Review of a minibinder against an Actinoplanes NucA/NucB domain protein

The starting design was a 64-residue minibinder that sat against a largely helical face of its target, a NucA/NucB deoxyribonuclease domain-containing protein from Actinoplanes. All structures and binding outcomes here were predicted, not measured.

Target sequence: MECVIPDYEPPWDVNATNRPTFIRHMQSAEASGLRGFYPGGTPLTRLTDAGLRDQNGNTACPDRVNWPRPPGHSCDEYPFRSTHQGAFTGGGSGRTFDWCQITALPTGITGPNGYSSCMILAGENSSAGGLLNSFYINNRVIENDAFYTWVE

Starting design: MFLRKVRLALKNIKNLEEAYEFYEDVYFEKKEEFEKNPELFDEFDKIVREFAKEKFGDEDAFDI

The predicted pose of the binder on its target:
């Protein structure tokens, strides 16, 4: 047997059944042209460094003093902080969408570079975070491994 | 009451995958109540996140 190149990770398959505000943000991000959505050209790549993940999160979702959260909401970001394409490590500018309740970022921005932020229901956000991290564990998604998000 | 039941159930959680499944099960079951009572959700979320940190050393377990 010749040297076998590892297969691409399966996409992270997420559906809307119990996370409609999370999925709506993902759909808005995809429609705006942000990278990483299956079967798009540029996948996301796993970022494991905790400090860089914190910088991604703090860039996309500044603290509650600067960006108060609506009741029961938290700030969601795309691409995810756990990827090299996140708001700090990926570079580029932030965008948001009309329904996202963020006034500090422009709407109507399109293109693959940058990130989006959105105030969504906090439980949907944390639940999605658990699913993503379970995906990373179950599929052995290690540093720099490529994967796509597939929104159903 | 509910939060005490959560703490008791967590004692049986042996790994992060079980923690994720538990979180999802409780969230789906209680979603309407959490939406009407965001403080209850915040307490539930904090309890499970602290558990994951304490038992598995994972401060980011439920972060995207």
């Amino acid at each position: 047997m010749e040297c076998v190149i590892p297969d691409y990770e399966p996409p992270w398959d997420v559906n809307a059944t119990n996370r409609p505000t999370f999925i709506r943000h993902m759909q808005s991000a995809e429609a705006s042209g942000l990278r990483g959505f299956y079967p798009g050209g540029t996948p996301l790549t796993r970022l494991t460094d905790a400090g860089l993940r914190d910088q991604n999160g703090n860039t996309a979702c500044p603290d509650r003093v600067n960006w108060p959260r609506p009741p029961g909401h938290s700030c969601d970001e795309y691409p995810f902080r756990s990827t090299h394409q996140g708001a700090f490590t990926g570079g580029g500018s932030g965008r948001t969408f009309d329904w996202c309740q963020i006034t500090a970022l422009p709407t109507g921005i399109t293109g693959p570079n940058g990130y989006s932020s959105c105030m969504i229901l906090a439980g949907e956000n944390s639940s999605a975070g658990g699913l993503l991290n379970s995906f990373y564990i179950n599929n052995r998604v290690i540093e720099n491994d490529a994967f796509y998000t597939w929104v159903e | 009451m509910f939060l005490r039941k959560v703490r008791l159930a967590l004692k049986n959680i042996k790994n992060l995958e079980e923690a994720y499944e538990f979180y999802e099960d409780v969230y789906f079951e209680k979603k309407e109540e959490f939406e009407k009572n965001p403080e209850l959700f915040d307490e539930f979320d904090k309890i499970v996140r602290e558990f994951a940190k304490e038992k598995f050393g994972d401060e980011d377990a439920f972060d995207i």

The binder's second helix ran along the target helix spanning A122 to N138, presenting Y20, Y23 and Y27 to a surface rich in glycine and serine. Binder E24 and K31 formed salt bridges with target R19 and E124, respectively. The third helix contributed F41 and R49, and the tail ended with I64 in a hydrophobic patch around target F22 and F80. Each mutant was made from the best design so far, called the parent.

1. R49F and F62L replaced two residues that met target S126, the arginine through a hydrogen bond and the tail phenylalanine through packing. As a result of the pair, predicted affinity fell sharply. The mutant could not be placed reliably on the target. Losing both contacts to the serine may have been responsible, but the two effects could not be separated.

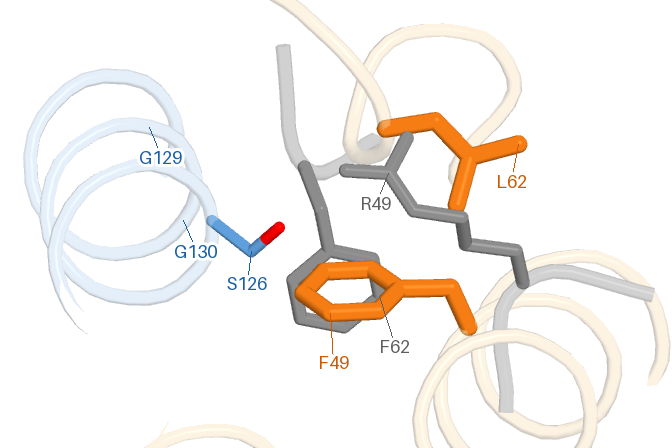
R49F and F62L near target S126, G129 and G130, with old side chains in gray, new ones in orange and target residues in blue. Throughout, dashed lines are the polar contacts of just the one model drawn; only those that persist from model to model count as bonds in the text.

2. F41V shrank a third-helix residue that lay against target A122 and G123. The mutant was predicted to bind less well than the parent. The valine touched target G72 instead, while binder E17 and Y20 stopped packing against target S134. A short, branched side chain probably could not cover the start of the target helix as the ring had.

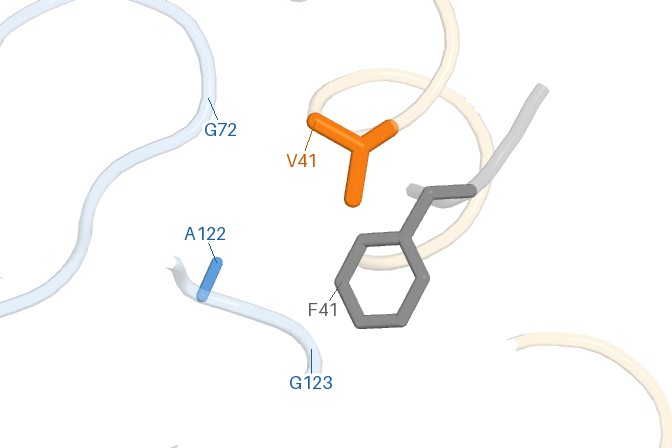
F41V with target G72, A122 and G123.

3. I64P changed the binder's last residue, which contacted target W12, F22, F80, A128, G129 and L132 and made a backbone hydrogen bond to target S82. The replacement raised predicted affinity and was carried forward. Proline kept target F22, F80 and G129 and added N125, but gave up the other contacts. Its constrained backbone may have steadied the end of the tail, since the contacts alone did not explain the gain.

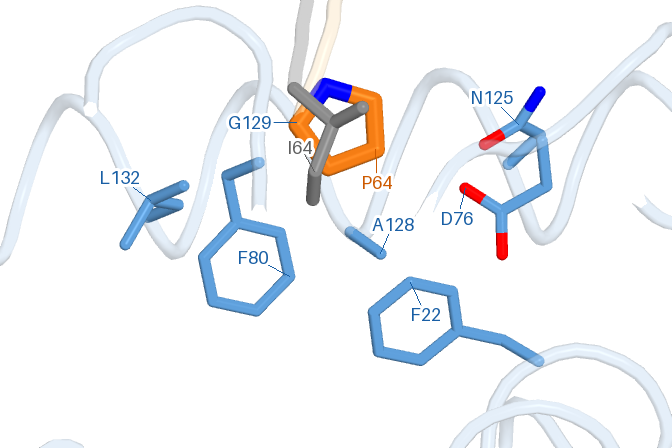
I64P among target F22, F80, N125, G129 and L132.

4. Y23F removed the hydroxyl from a second-helix ring resting on target S126 and S127. The outcome was a gain in predicted binding, and this mutant became the parent. Phenylalanine covered the same serines, although binder D60 lost a salt bridge to target R81. The hydroxyl had made no hydrogen bond to the target, so its removal may have avoided the cost of partly burying an unpaired polar group.

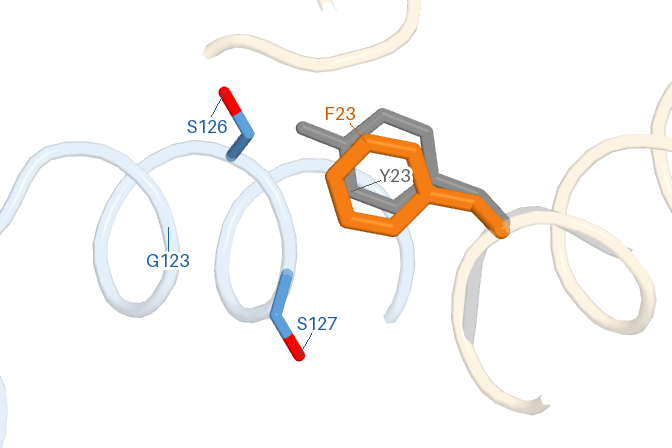
Y23F beside target G123, S126 and S127.

5. Y20F and K31L altered two sites on the second helix: Y20 lay over target G130, N133 and S134, and K31 paired with target E124. Together they were a large loss for predicted binding. No dependable pose emerged. The mutant lacked both a hydroxyl and a positive charge, and this comparison could not show which mattered.

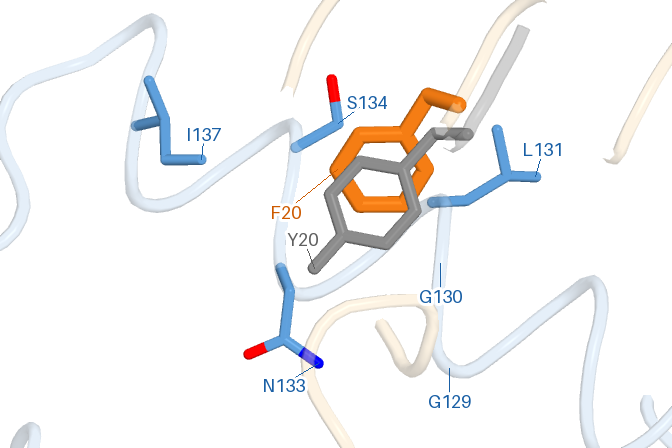
Y20F, with the mutant overlaid on the parent's pose, near target G130, N133 and S134.

6. D60Q and F62H changed the tail, where D60 formed a salt bridge with target R53 and touched target R81, and F62 leaned on target S126. With these replacements, much of the computed affinity was lost. The binding position was left uncertain. Removing an acid beside two arginines could have been costly, as could making the packing ring more polar.

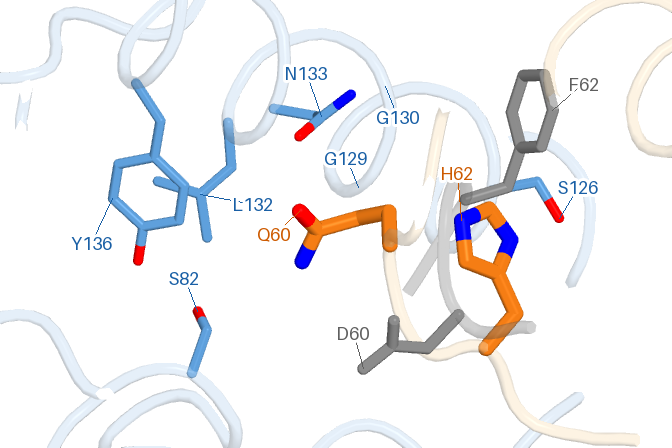
D60Q and F62H with target S82, S126, G129 and N133.

7. F23I put a branched aliphatic side chain in place of the ring covering target S126 and S127. In the prediction, this mutant performed far worse than the parent. It had no convincing placement on the target. Since tyrosine and phenylalanine had both fitted here, the site seemed to need a flat aromatic face as well as hydrophobicity.

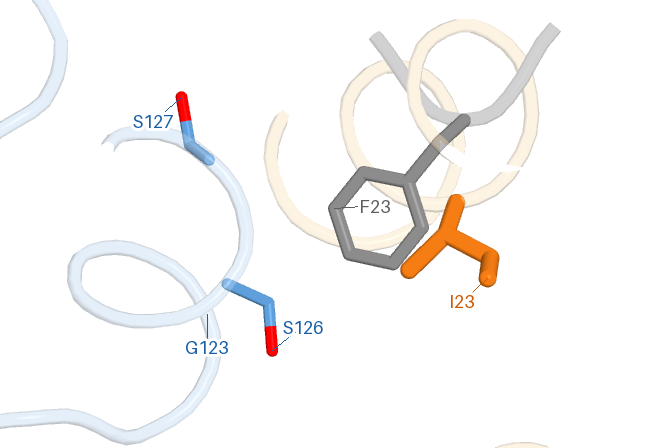
F23I next to target G123, S126 and S127.

8. Y27L and R49Y replaced a tyrosine that rested on target G123 and hydrogen-bonded to the backbone of target E124, and the arginine bonded to target S126. The pair lowered predicted affinity steeply. The complex was too uncertain to assign new contacts. Leucine could not supply the tyrosine's hydrogen bond and Y49 may not have reproduced the arginine's, but neither effect was isolated.

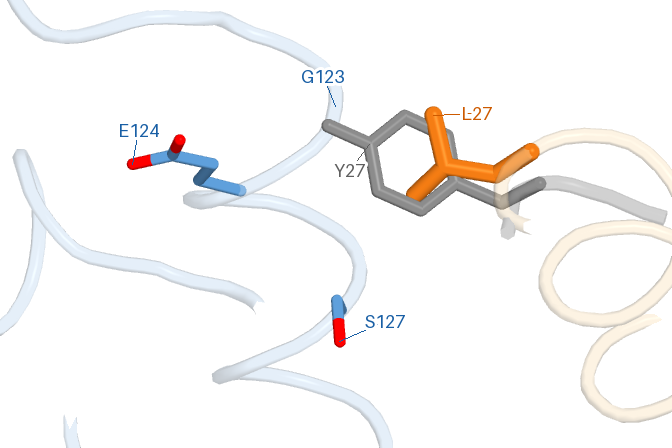
Y27L with target G123, E124 and S127.

9. Y27N changed only the tyrosine at target G123 and E124. The outcome was a large loss of modelled binding. No trustworthy pose was found. Asparagine can form hydrogen bonds, but it was probably too short to reach the target backbone, and it offered no ring to cover the glycine.

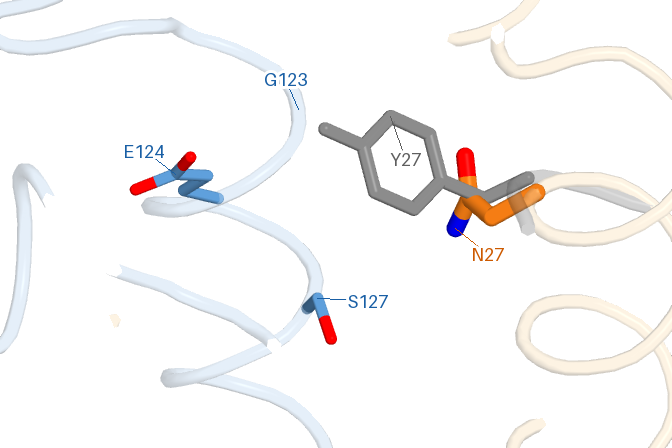
Y27N, with the mutant overlaid on the parent's pose, near target G123, E124 and S127.

10. Y20F, now alone, took the hydroxyl off the ring lying over target G130, N133 and S134. It was a large loss for predicted binding. The ring moved onto target S127, G130 and L131. Binder E17 lost its hydrogen bond to target S134, and binder A61 and D63 lost their backbone bonds to target N133. In this parent, the hydroxyl may have helped keep the helix and tail in register.

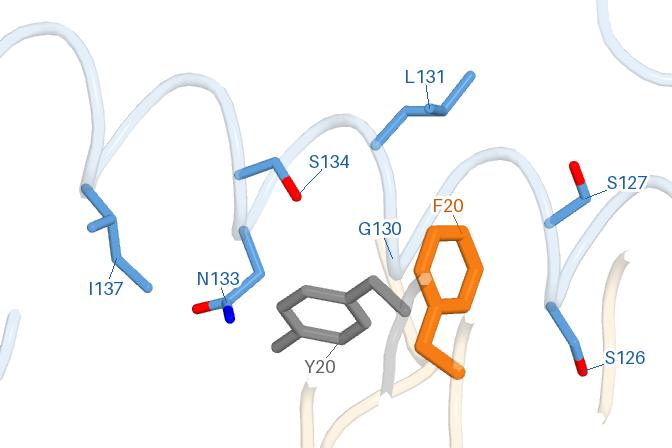
Y20F among target S127, G130, L131, N133 and S134.

11. E24D and D63S were made together. E24 had a salt bridge to target R19 and a hydrogen bond to target S127, while D63 packed and paired with target R81 and bonded through its backbone to target N133. As a result of the replacements, predicted affinity rose greatly, and both were carried forward. D24 kept both interactions, whereas S63 kept only the packing. Binder D60 regained its bridge to target R81, binder K31 bonded to the backbone of target N18, and binder P38 reached target P71. The shorter acid may have seated the helix better, or the serine may have freed the arginine for D60; neither was tested alone.

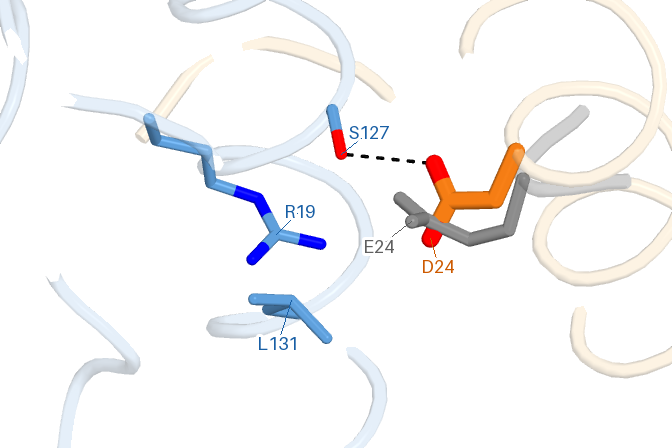
E24D with target R19, S127 and L131.

12. F28M and R49D replaced the ring lying against target N18, R19 and S127 and the arginine bonded to target S126. The mutant was predicted to perform far worse than its new parent. M28 only grazed target N18 and R19, and D49 scarcely reached target R64. Binder Y27 and K31 also lost their bonds to the target backbone. Losing the ring, reversing the charge or both apparently loosened the neighbouring contacts.

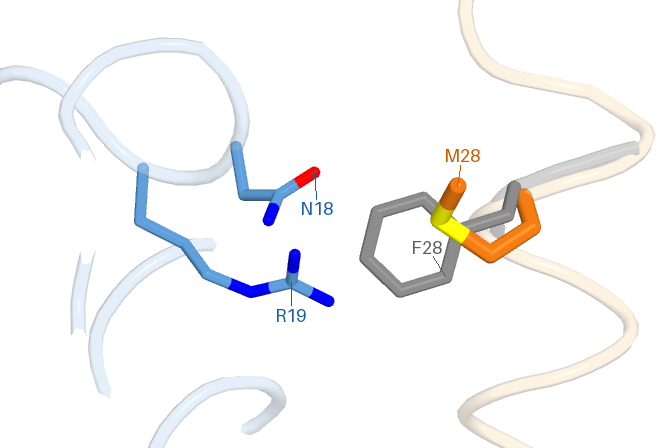
F28M, with the parent overlaid on the mutant's pose, beside target N18 and R19.

13. Y20F was made in the parent carrying D24 and S63, where the tyrosine touched target G130 and N133. It left predicted affinity about the same, and Y20 was retained. Phenylalanine held both contacts and added target S134. Binder E17 gained a hydrogen bond to target N138, while binder S63 left target R81. Set against mutant 10, this suggested that the need for the hydroxyl depended on the rest of the interface.

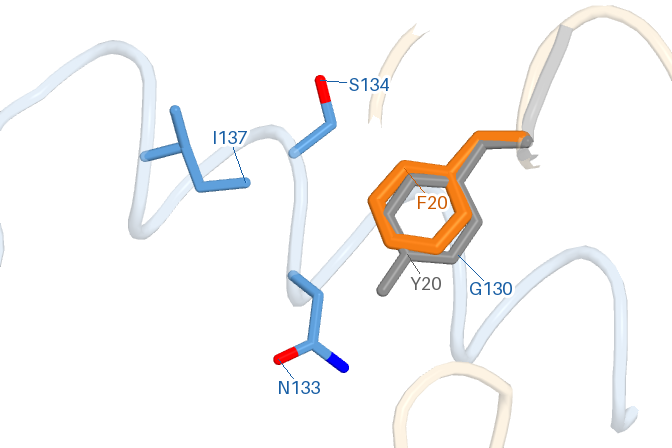
Y20F beside target G130, N133, S134 and I137.

14. D24Y put a large aromatic residue in place of the acid that engaged target R19 and S127. The outcome was a severe loss of predicted binding. The tyrosine settled on target G130 and L131 instead, and the bridge from binder D60 to target R81 also disappeared. The new packing apparently could not replace the charge pairing that both glutamate and aspartate had provided.

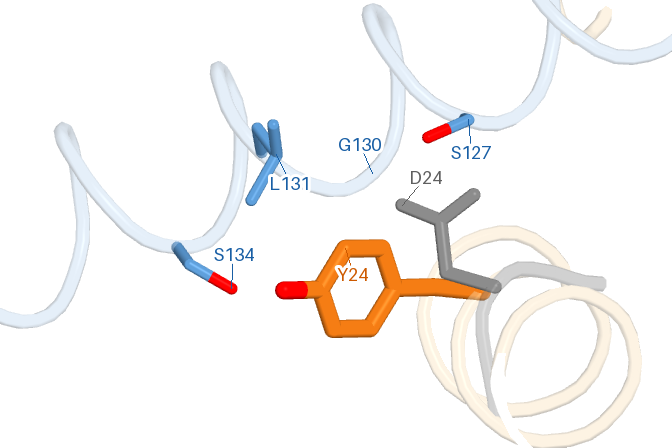
D24Y, with the parent overlaid on the mutant's pose, near target S127, G130 and L131.

15. F23Y restored the hydroxyl to the ring on target S126 and S127. The replacement was a loss for computed binding. The contacts were unchanged and offered no explanation, but the result agreed with mutant 4: phenylalanine was preferred in both backgrounds, perhaps because it was easier to bury.

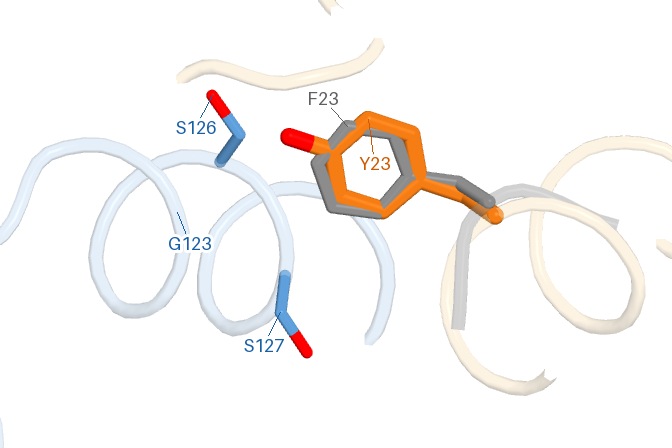
F23Y with target G123, S126 and S127.

16. F41E introduced an acid where the ring covered target A122 and G123. As a result, predicted affinity dropped sharply. The glutamate found no stable partner and the binder shifted, with E17 leaving target S134, F23 leaving target S126, and L16 meeting target R53. Together with F41V, this pointed to a large nonpolar ring as an anchor for the pose.

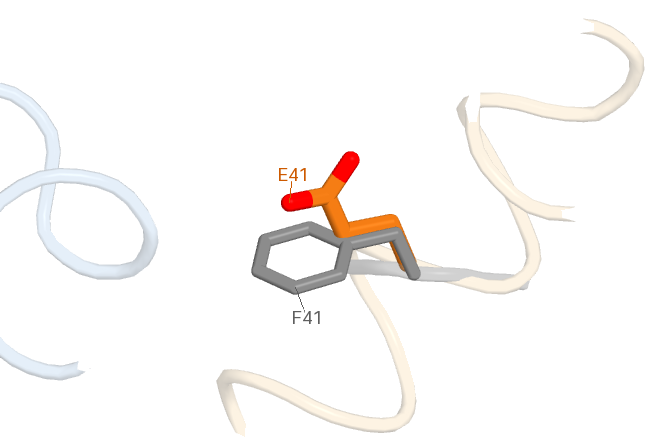
F41E, with the parent overlaid on the mutant's pose and no target residue close enough to draw.

17. Y20F and F28P changed the tyrosine on target G130 and N133 and the phenylalanine on target N18, R19 and S127. The mutant was expected to bind far more weakly than the parent. Its position on the target was unresolved. Because Y20F alone had been neutral in this parent, F28P was the likelier cause: it removed a packing ring and probably distorted the second helix.

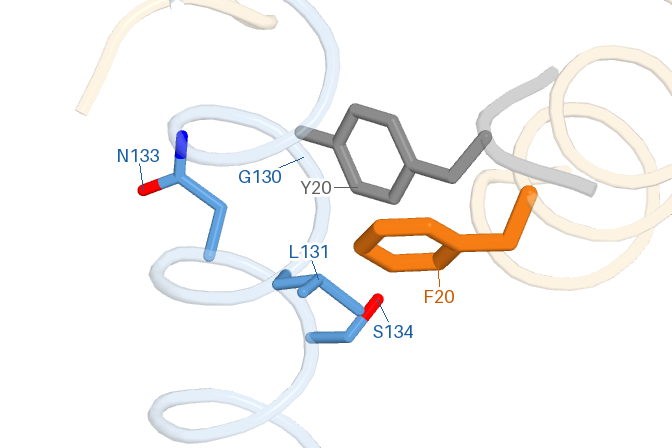
Y20F, with the mutant overlaid on the parent's pose, near target G130, L131, N133 and S134.

18. K31L removed the lysine that paired with target E124 and bonded to the backbone of target N18. It greatly lowered predicted affinity. No reliable pose remained. Leucine could make neither polar interaction, which suggested that the lysine's charged tip had tied this part of the helix to both target segments.

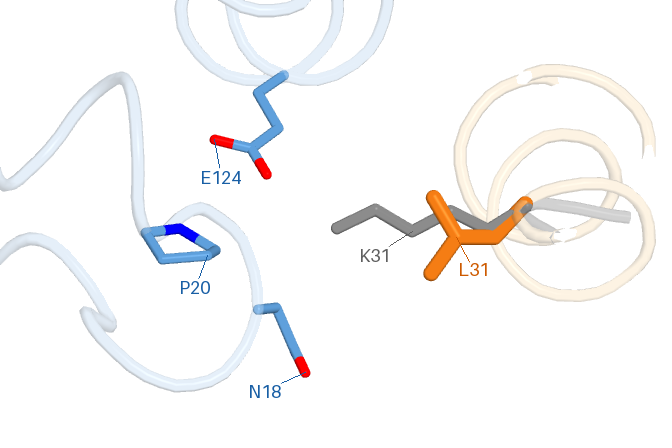
K31L, with the mutant overlaid on the parent's pose, near target N18, P20 and E124.

The best design was mutant 11, which carried Y23F, E24D, D63S and I64P. It was predicted to bind far better than the starting design, and its interface was modelled with confidence.

Final design: MFLRKVRLALKNIKNLEEAYEFFDDVYFEKKEEFEKNPELFDEFDKIVREFAKEKFGDEDAFSP

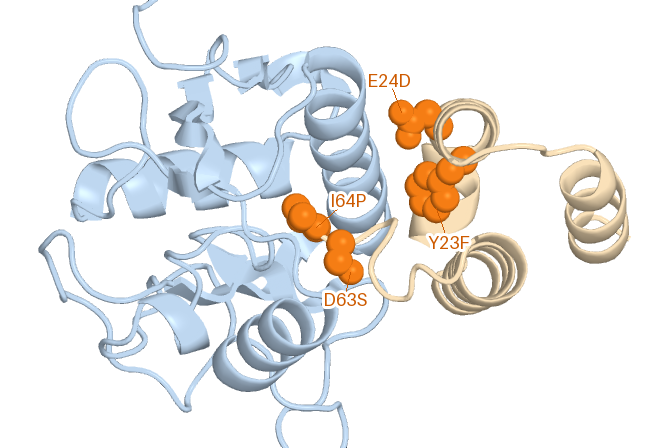
The final complex, with the target in pale blue, the binder in pale orange and side chains that differ from the start as orange spheres.

The predictions favored aromatic rings laid over the small residues of the target helix: binder F41 on target A122 and G123, binder Y27 on target G123 with a bond to the E124 backbone, and binder F23 on target S126 and S127. Phenylalanine was better than tyrosine at binder position 23, while tyrosine was the safer choice at 20. Binder F28 also appeared worth keeping, although it was only replaced alongside other changes.

Around these rings, the predictions favored complementary charges, with an acid at binder position 24 for target R19 and lysine at 31 for target E124. The preferred tail ended in proline against target F22 and F80. Binder D24 and S63 were supported only as a pair, and the case for keeping R49, D60 and F62 likewise rested on double mutants. The predictions disfavored trading interface rings for smaller or charged side chains, replacing the second helix's salt bridges with hydrophobic bulk, and, most likely, putting proline inside that helix.